# Shaping a nanobody against a biotin attachment protein

An arginine in a loop stood out at the chosen site on the biotin attachment protein, a positive charge beside a stretch of prolines, valines and tyrosines. The binder was a nanobody of 121 residues. All structures and outcomes described here were predicted by computation from the modelled interface, and none was measured.

Target sequence: MAEYTVVLPQYGMGMQDGEIVRWLKQPGDVVNEGDTLVEVEAAKTTVEVPSPVSGTLTRIVAEVGETIDVRAPIAIIETA

Starting nanobody: QVQLVESGGGLVQAGGSLRLSCAASGYTFGFYTMGWFRQAPGKEREGVAAMILSTDQPLYADSVKGRFTISRDKGKNTVYLQMDSLKPEDTATYYCAAEYLFADEDGGYHWGQGTQVTVSS

Predicted structure:
């Protein structure tokens, strides 16, 4: 069992930070690779952060309404 | 250790085309995107195009939309950048880059060595 801290990605396109708009998964939820975890508003667009792995979302670090710098922690996922 | 290897750069006339490729070898678990940045002399490195690896969603800088196309070979961890309708302003060193989605000590990007693209007028 491995534990991964998911960070807010930059998307390689100059994003600096983002505001957490809503979580589509909750602690305890099973997530599959590609499932949207959270919606983030950056600049003038809403972007979706998909899970990079299959596992269980165990903790939300960045709460709705917070503005988070790129590469800062947002969630923890455990894998089998 | 992850290695990113670019190829396909060169000299081309304005209006021409080039195709870049970037292959990742070694450990690739946890990469969010693979794609390209570019840097011209005297300018800051800027993102060009990226592929979100879990969904195959492409992302493009506004300056290249409609002219550049990113694609990938899922079985080989290789992404391609087809660059059409090239302009002198596209002249730059193009770096393959992969964004690691998990917290790490290295700042989240792995970089290739770069390949030169020169577009003559």
């Amino acid at each position: 069992m491995a534990e991964y801290t998911v960070v807010l990605p930059q998307y390689g396109m100059g994003m600096q930070d983002g505001e957490i708009v809503r979580w589509l998964k909750q602690p305890g939820d099973v997530v599959n690779e590609g499932d949207t975890l959270v919606e983030v508003e950056a600049a003038k667009t809403t972007v979706e952060v998909p899970s990079p792995v299959s596992g269980t979302l165990t903790r939300i670090v960045a709460e709705v309404g917070e503005t988070i710098d790129v590469r800062a922690p947002i969630a923890i996922i455990e894998t089998a | 250790q992850v290695q990113l290897v670019e190829s396909g750069g060169g000299l081309v006339q304005a209006g021409g085309s080039l195709r870049l490729s970037c292959a990742a070898s070694g450990y690739t678990f946890g990469f969010y995107t693979m794609g390209w940045f570019r840097q011209a002399p005297g300018k800051e490195r800027e993102g060009v195009a990226a592929m979100i690896l879990s969904t195959d969603q492409p992302l493009y800088a506004d300056s290249v939309k409609g002219r550049f196309t990113i694609s990938r070979d899922k079985g080989k961890n290789t992404v391609y950048l087809q660059m059409d309708s090239l302009k002198p302003e596209d002249t730059a060193t193009y770096y393959c880059a992969a964004e690691y989605l998990f917290a790490d000590e290295d700042g989240g990007y792995h970089w290739g060595q770069g390949t030169q693209v020169t577009v003559s007028s």

Residues are numbered sequentially along each chain, without an antibody numbering scheme. At the start, the nanobody's CDR3 loop formed backbone hydrogen bonds with target strand residues T5 and V7 and also reached the arginine, R71. CDR1 and CDR2 lay against neighbouring target residues, including Y4, Y11 and P50. Each round applied one edit to the running best and was judged against it.

## Round 1: Y100E

With Y100E in CDR3, computed binding went down. The tyrosine had hydrogen-bonded to target R71 through its backbone, and the glutamate variant could not be placed with confidence. The target is acidic overall, so an added negative charge may have been unwelcome.

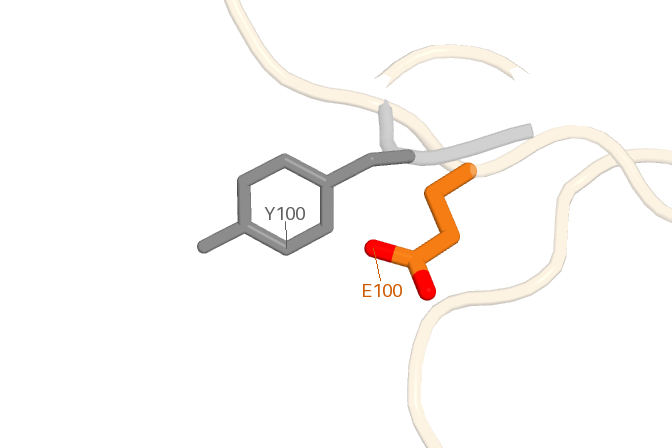
Y100E, with no target residue near enough to draw; close-ups show the old side chain in gray, the new in orange and target residues in blue. Dashes in these pictures mark polar contacts in a single prediction; a bond that most other predictions lack is treated as absent in the text.

## Round 2: E99Q

E99Q, also in CDR3, was predicted to improve binding and became the running best. Glutamate had packed on target P9, hydrogen-bonded to the Q10 backbone and formed a salt bridge with R71. Glutamine kept the first two contacts, replaced the salt bridge with a hydrogen bond and added packing on Q10.

Elsewhere, binder L101 gained target P50, binder L101 and F102 lost target V6, and binder Y32 lost its hydrogen bond to target Y11. A neutral amide plausibly offered the same reach as glutamate at a lower cost of shedding water.

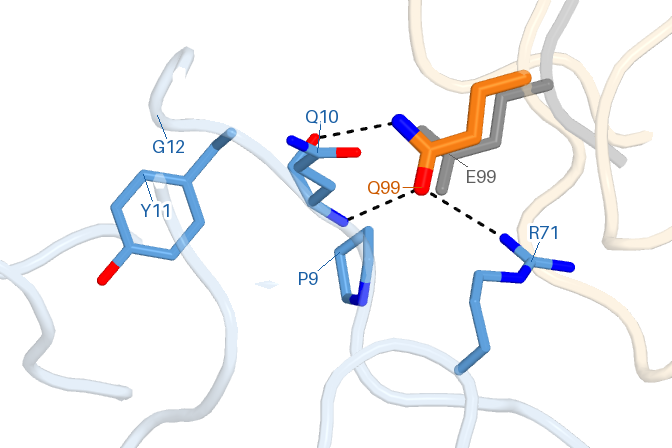
E99Q beside target P9, Q10, Y11, G12 and R71.

## Round 3: G108V

The predicted effect of G108V was strongly negative. This CDR3 glycine had only grazed target R71, yet valine left no reliable pose. The loop may have needed glycine's small size or backbone freedom.

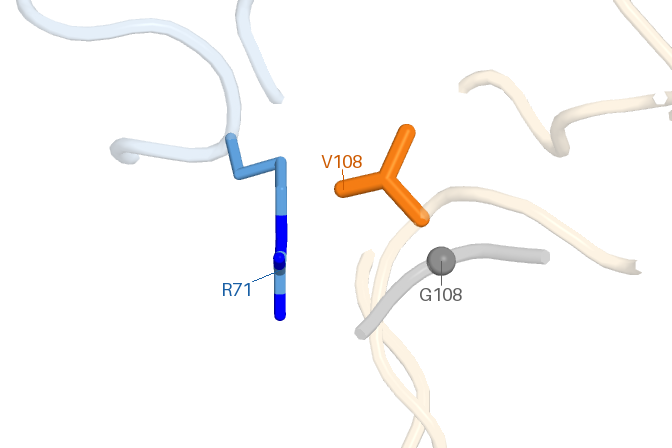
G108V near target R71.

## Round 4: F29L

F29L in CDR1 left computed binding essentially unchanged, and phenylalanine stayed. The ring had rested on target Y4 and V53, whereas leucine reached only V53. The Y4 contact from this position therefore seemed dispensable.

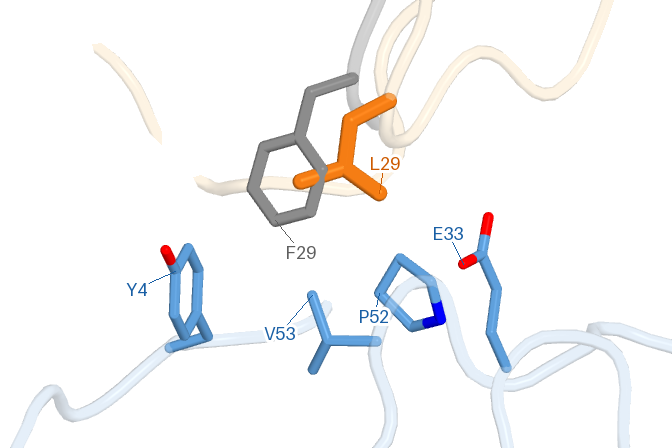
F29L with target Y4, E33, P52 and V53.

## Round 5: F102Y

Computed binding went up with F102Y in CDR3, and the edit was carried forward. Tyrosine preserved the packing on target Y4 and P52 and the backbone hydrogen bond to R71, but lost V53. No new contact explained the gain.

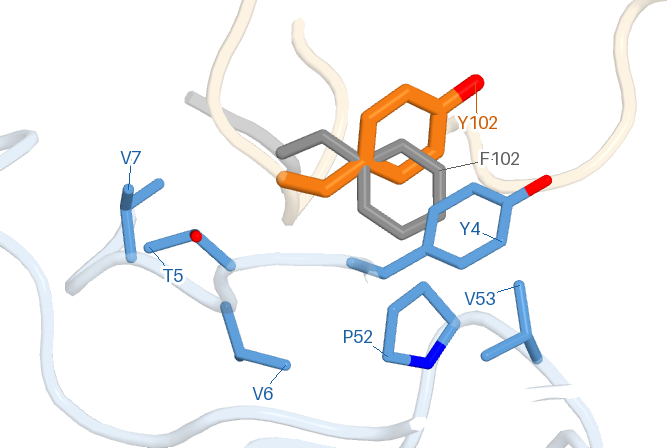
F102Y among target Y4, T5, V6, V7, P52 and V53.

## Round 6: F29I

F29I made little predicted difference and was not kept. In the running best, the phenylalanine now lay against target E33, P52 and V53, which isoleucine only brushed. As with leucine, a smaller hydrophobic side chain gave up contact at little apparent cost.

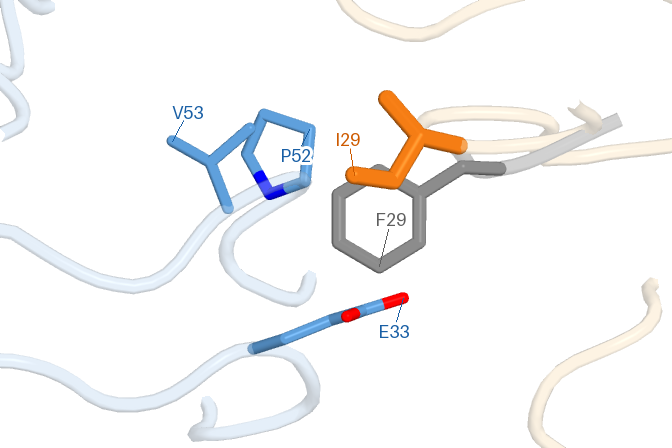
F29I facing target E33, P52 and V53.

## Round 7: Y32F

The predicted effect of Y32F in CDR1 was neutral, so tyrosine remained. Phenylalanine retained the packing on target P9, Y11 and P50 and added V47. The hydroxyl, no longer hydrogen-bonded to Y11, appeared to contribute little.

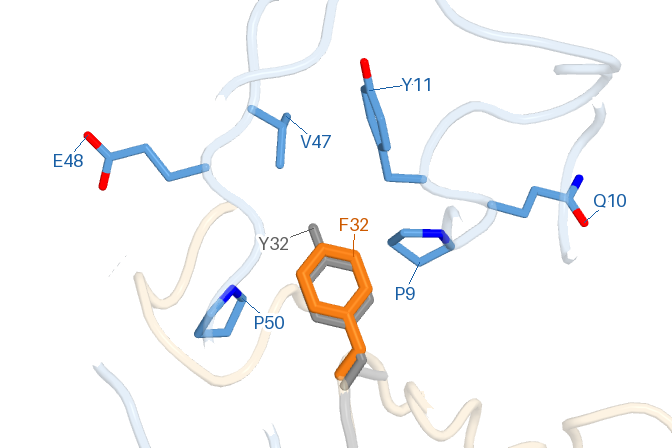
Y32F with target P9, Q10, Y11, V47, E48 and P50.

## Round 8: Y32V

Y32V was predicted to impair binding severely. Where tyrosine had packed against target P9, Y11 and P50, valine made only glancing contact with the first two. It was probably too short to span the gap to this nonpolar patch.

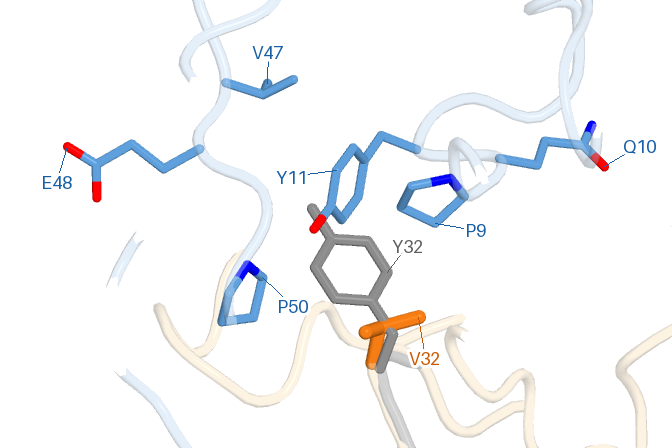
Y32V with target P9, Q10, Y11, V47, E48 and P50.

## Round 9: Y100R

Y100R had a positive predicted effect and joined E99Q and F102Y in the running best. Arginine made the same backbone hydrogen bond to target R71 as tyrosine. Meanwhile, binder Y32 lost its packing on target P50, and binder A103 its packing on target T5.

The contacts did not account for the gain. Longer-range attraction to the acidic target was one possibility, consistent with the opposite result for glutamate.

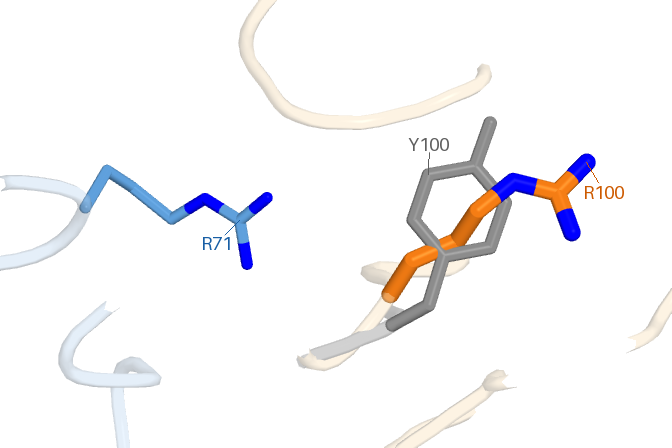
Y100R near target R71.

## Round 10: Y109M

Computed binding held about level with Y109M in CDR3, which was not adopted. The tyrosine's hydrogen bond to target Q10 gave way to methionine packing on R71, and binder A61 gained contact with target M13. These exchanges may have roughly cancelled.

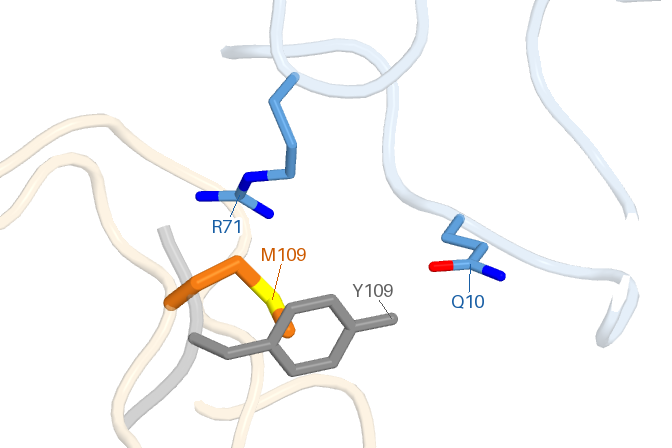
Y109M beside target Q10 and R71.

## Round 11: Q99S

Q99S sent computed binding down. Glutamine had packed on target P9, Q10 and R71 and hydrogen-bonded to both the Q10 backbone and R71. Serine, though polar, seemed too short for this role and merely skimmed P9 and Q10. Binder F29, L101 and Y109 also lost contacts with target Y4, P9 and Q10, respectively.

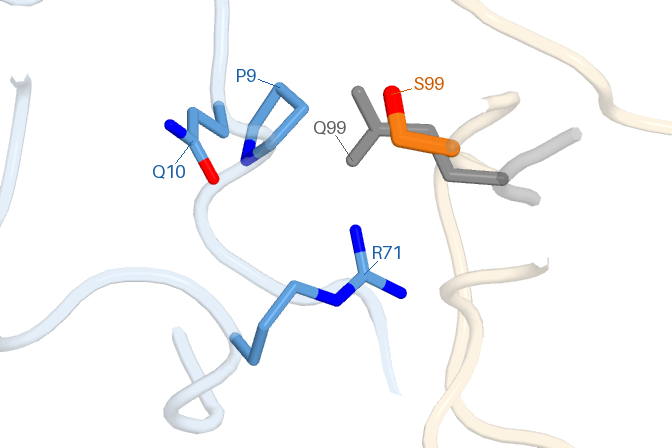
Q99S with target P9, Q10 and R71.

## Round 12: L101E

For L101E in CDR3, the predicted effect was negative and large. Leucine had nestled against target P9, P50 and P52 while its backbone paired with that of V7. Glutamate yielded no trustworthy pose, probably because three proline rings offer nothing to offset a buried charge.

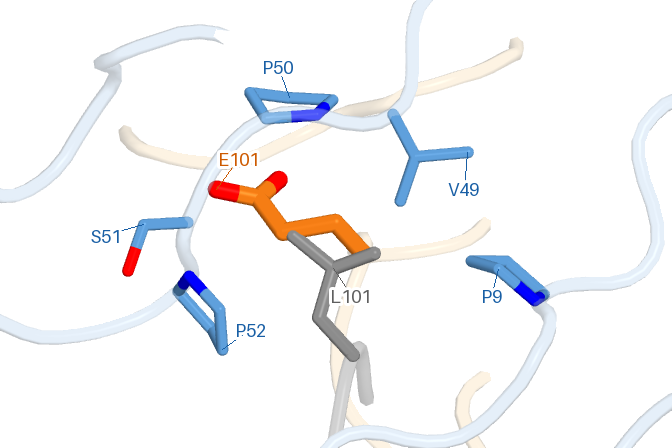
L101E with target P9, V49, P50, S51 and P52.

## Round 13: Y102G

Computed binding went down sharply with Y102G. The tyrosine had covered target Y4 and P52, and the glycine variant had no dependable placement. Removing the ring eliminated that packing surface and may also have loosened the loop between L101 and A103, the binder residues paired with the target's backbone.

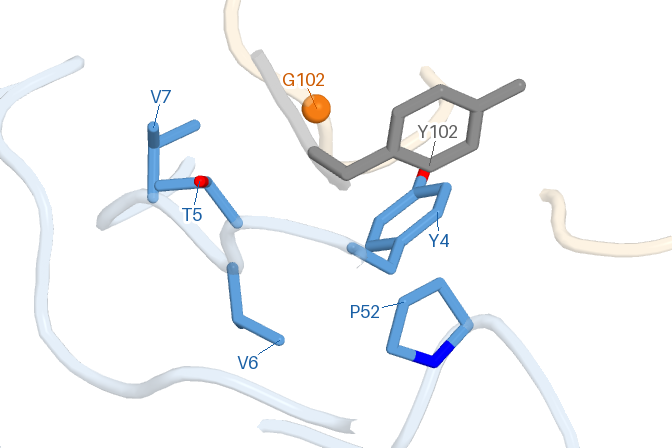
Y102G with target Y4, T5, V6, V7 and P52.

## Round 14: Q99T

Q99T was predicted to impair binding greatly. Threonine lost both of glutamine's hydrogen bonds and lay only at the edge of target Q10 and R71. Binder Y32, T33 and A103 gained packing on target P50, Y11 and T5, respectively, without making up the loss. As with serine, a short hydroxyl side chain appeared to lack the reach.

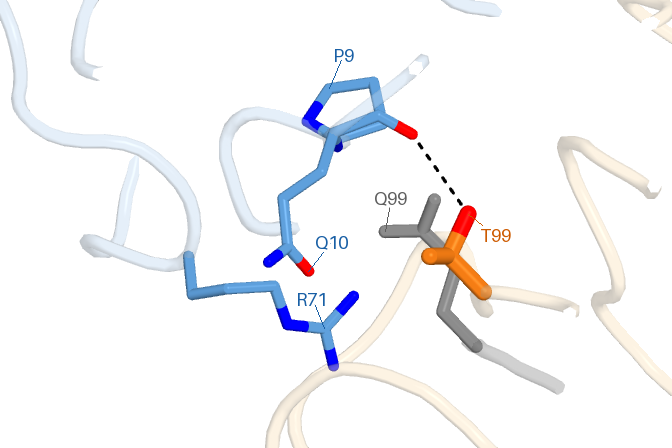
Q99T with target P9, Q10 and R71.

## Round 15: Q99V

With Q99V, computed binding went far down. Valine kept only the packing on target P9, although binder Y32 gained contact with target P50 and a hydrogen bond to the E48 backbone. Valine and threonine both fared worse than serine, suggesting that branching next to the backbone added to the cost of being short.

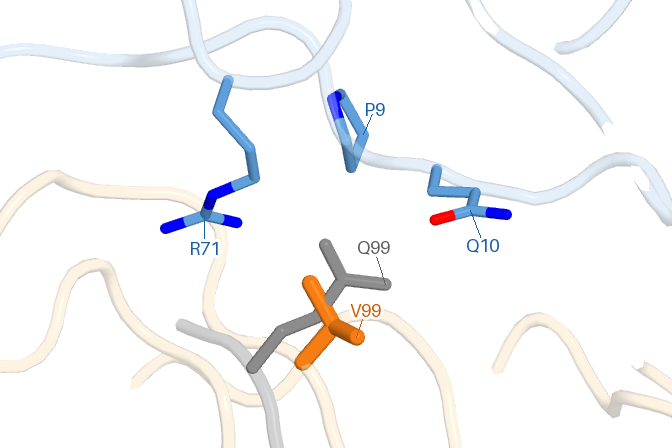
Q99V with target P9, Q10 and R71.

## Round 16: Y102D

Y102D had a strongly negative predicted effect. Aspartate replaced the ring that had rested on target Y4 and P52, and no convincing pose emerged. Together with glycine, this pointed to a need for broad nonpolar surface, which phenylalanine and tyrosine both supplied.

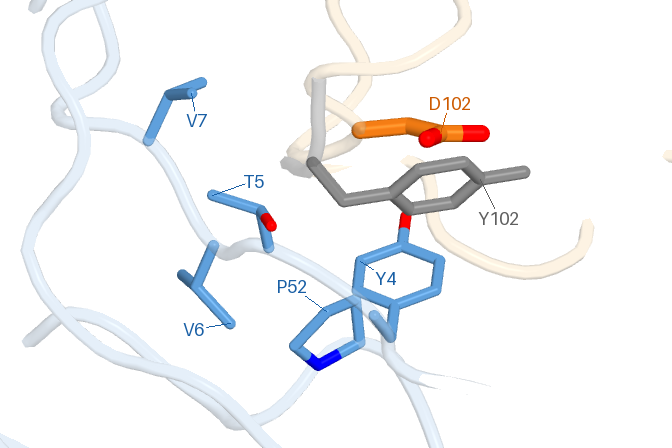
Y102D with target Y4, T5, V6, V7 and P52.

## Round 17: I52K

I52K in CDR2 was predicted to impair binding badly. Isoleucine had made only marginal contact with target Y11, yet the lysine variant's position was uncertain. So slight a contact did not explain the loss, but the result cautioned against adding positive charge indiscriminately.

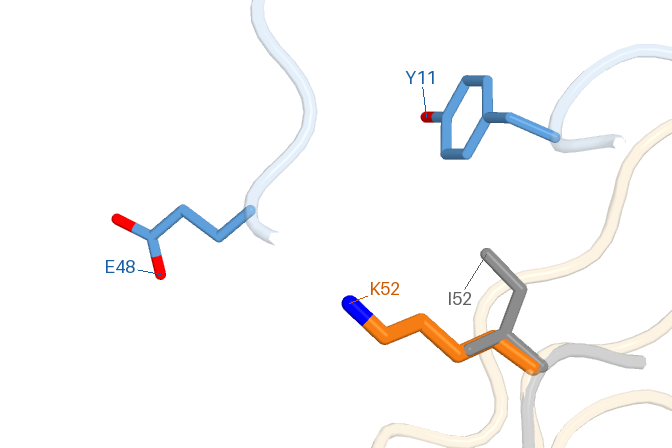
I52K laid onto the earlier design's pose, with target Y11 and E48.

## Round 18: Y32I

Y32I left computed binding much as it was, and tyrosine was retained. By then the tyrosine packed only on target P9, and isoleucine packed on Y11 instead. Binder A61 and A103 gained packing on target M13 and T5, respectively.

Isoleucine's extra carbon may have supplied reach that valine lacked. However, valine had been tried before Y100R, when the tyrosine had more contacts to lose.

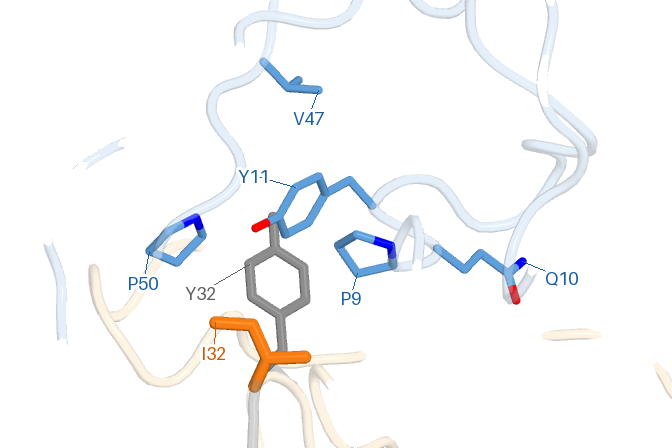
Y32I with target P9, Q10, Y11, V47 and P50.

## Round 19: R100H

The predicted effect of R100H was negative. Histidine kept the backbone hydrogen bond to target R71. Binder Y32, L101 and A103 gained packing on target P50, V49 and T5, respectively, while binder Y102 lost target P52. That lost contact may have mattered, as may trading arginine's charge for a mostly neutral ring.

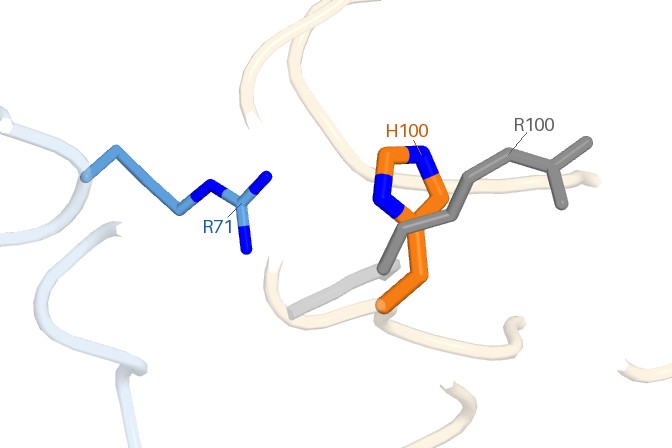
R100H near target R71.

## The final design

The overall best was the design from round 9, carrying E99Q, F102Y and Y100R. It was predicted to bind far better than the starting nanobody, with moderate confidence in the modelled interface.

Final nanobody: QVQLVESGGGLVQAGGSLRLSCAASGYTFGFYTMGWFRQAPGKEREGVAAMILSTDQPLYADSVKGRFTISRDKGKNTVYLQMDSLKPEDTATYYCAAQRLYADEDGGYHWGQGTQVTVSS

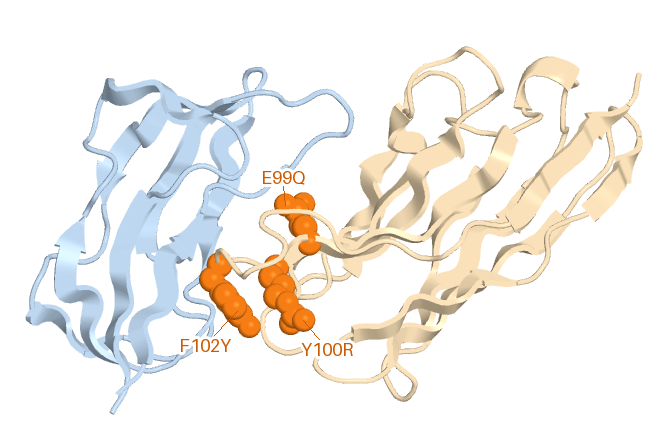
The final complex, with the target in pale blue, the binder in pale orange and the side chains that differ from the start as orange spheres.

## What this target wants from a binder

The predictions favored an interface carried by CDR3 positions 99 to 103, with the backbones of binder L101 and A103 paired to target V7 and T5. Position 99 did best with a long, neutral, polar side chain, glutamine, reaching target Q10 and R71. Position 100 favored arginine, possibly for its charge. Position 101 suited a hydrophobic leucine against target P9, P50 and P52, and position 102 an aromatic ring, preferably tyrosine, on target Y4 and P52.

The periphery was more forgiving. Binder position 29 accepted phenylalanine, leucine or isoleucine, position 32 tyrosine, phenylalanine or isoleucine, and position 109 tyrosine or methionine.

The predictions disfavored acidic residues at binder positions 100 to 102, short side chains at 99, histidine in place of arginine at 100, glycine at 102 and valine at 32. They also favored preserving binder G108 and I52, where valine and lysine, respectively, were costly even though the original residues made little contact with the target.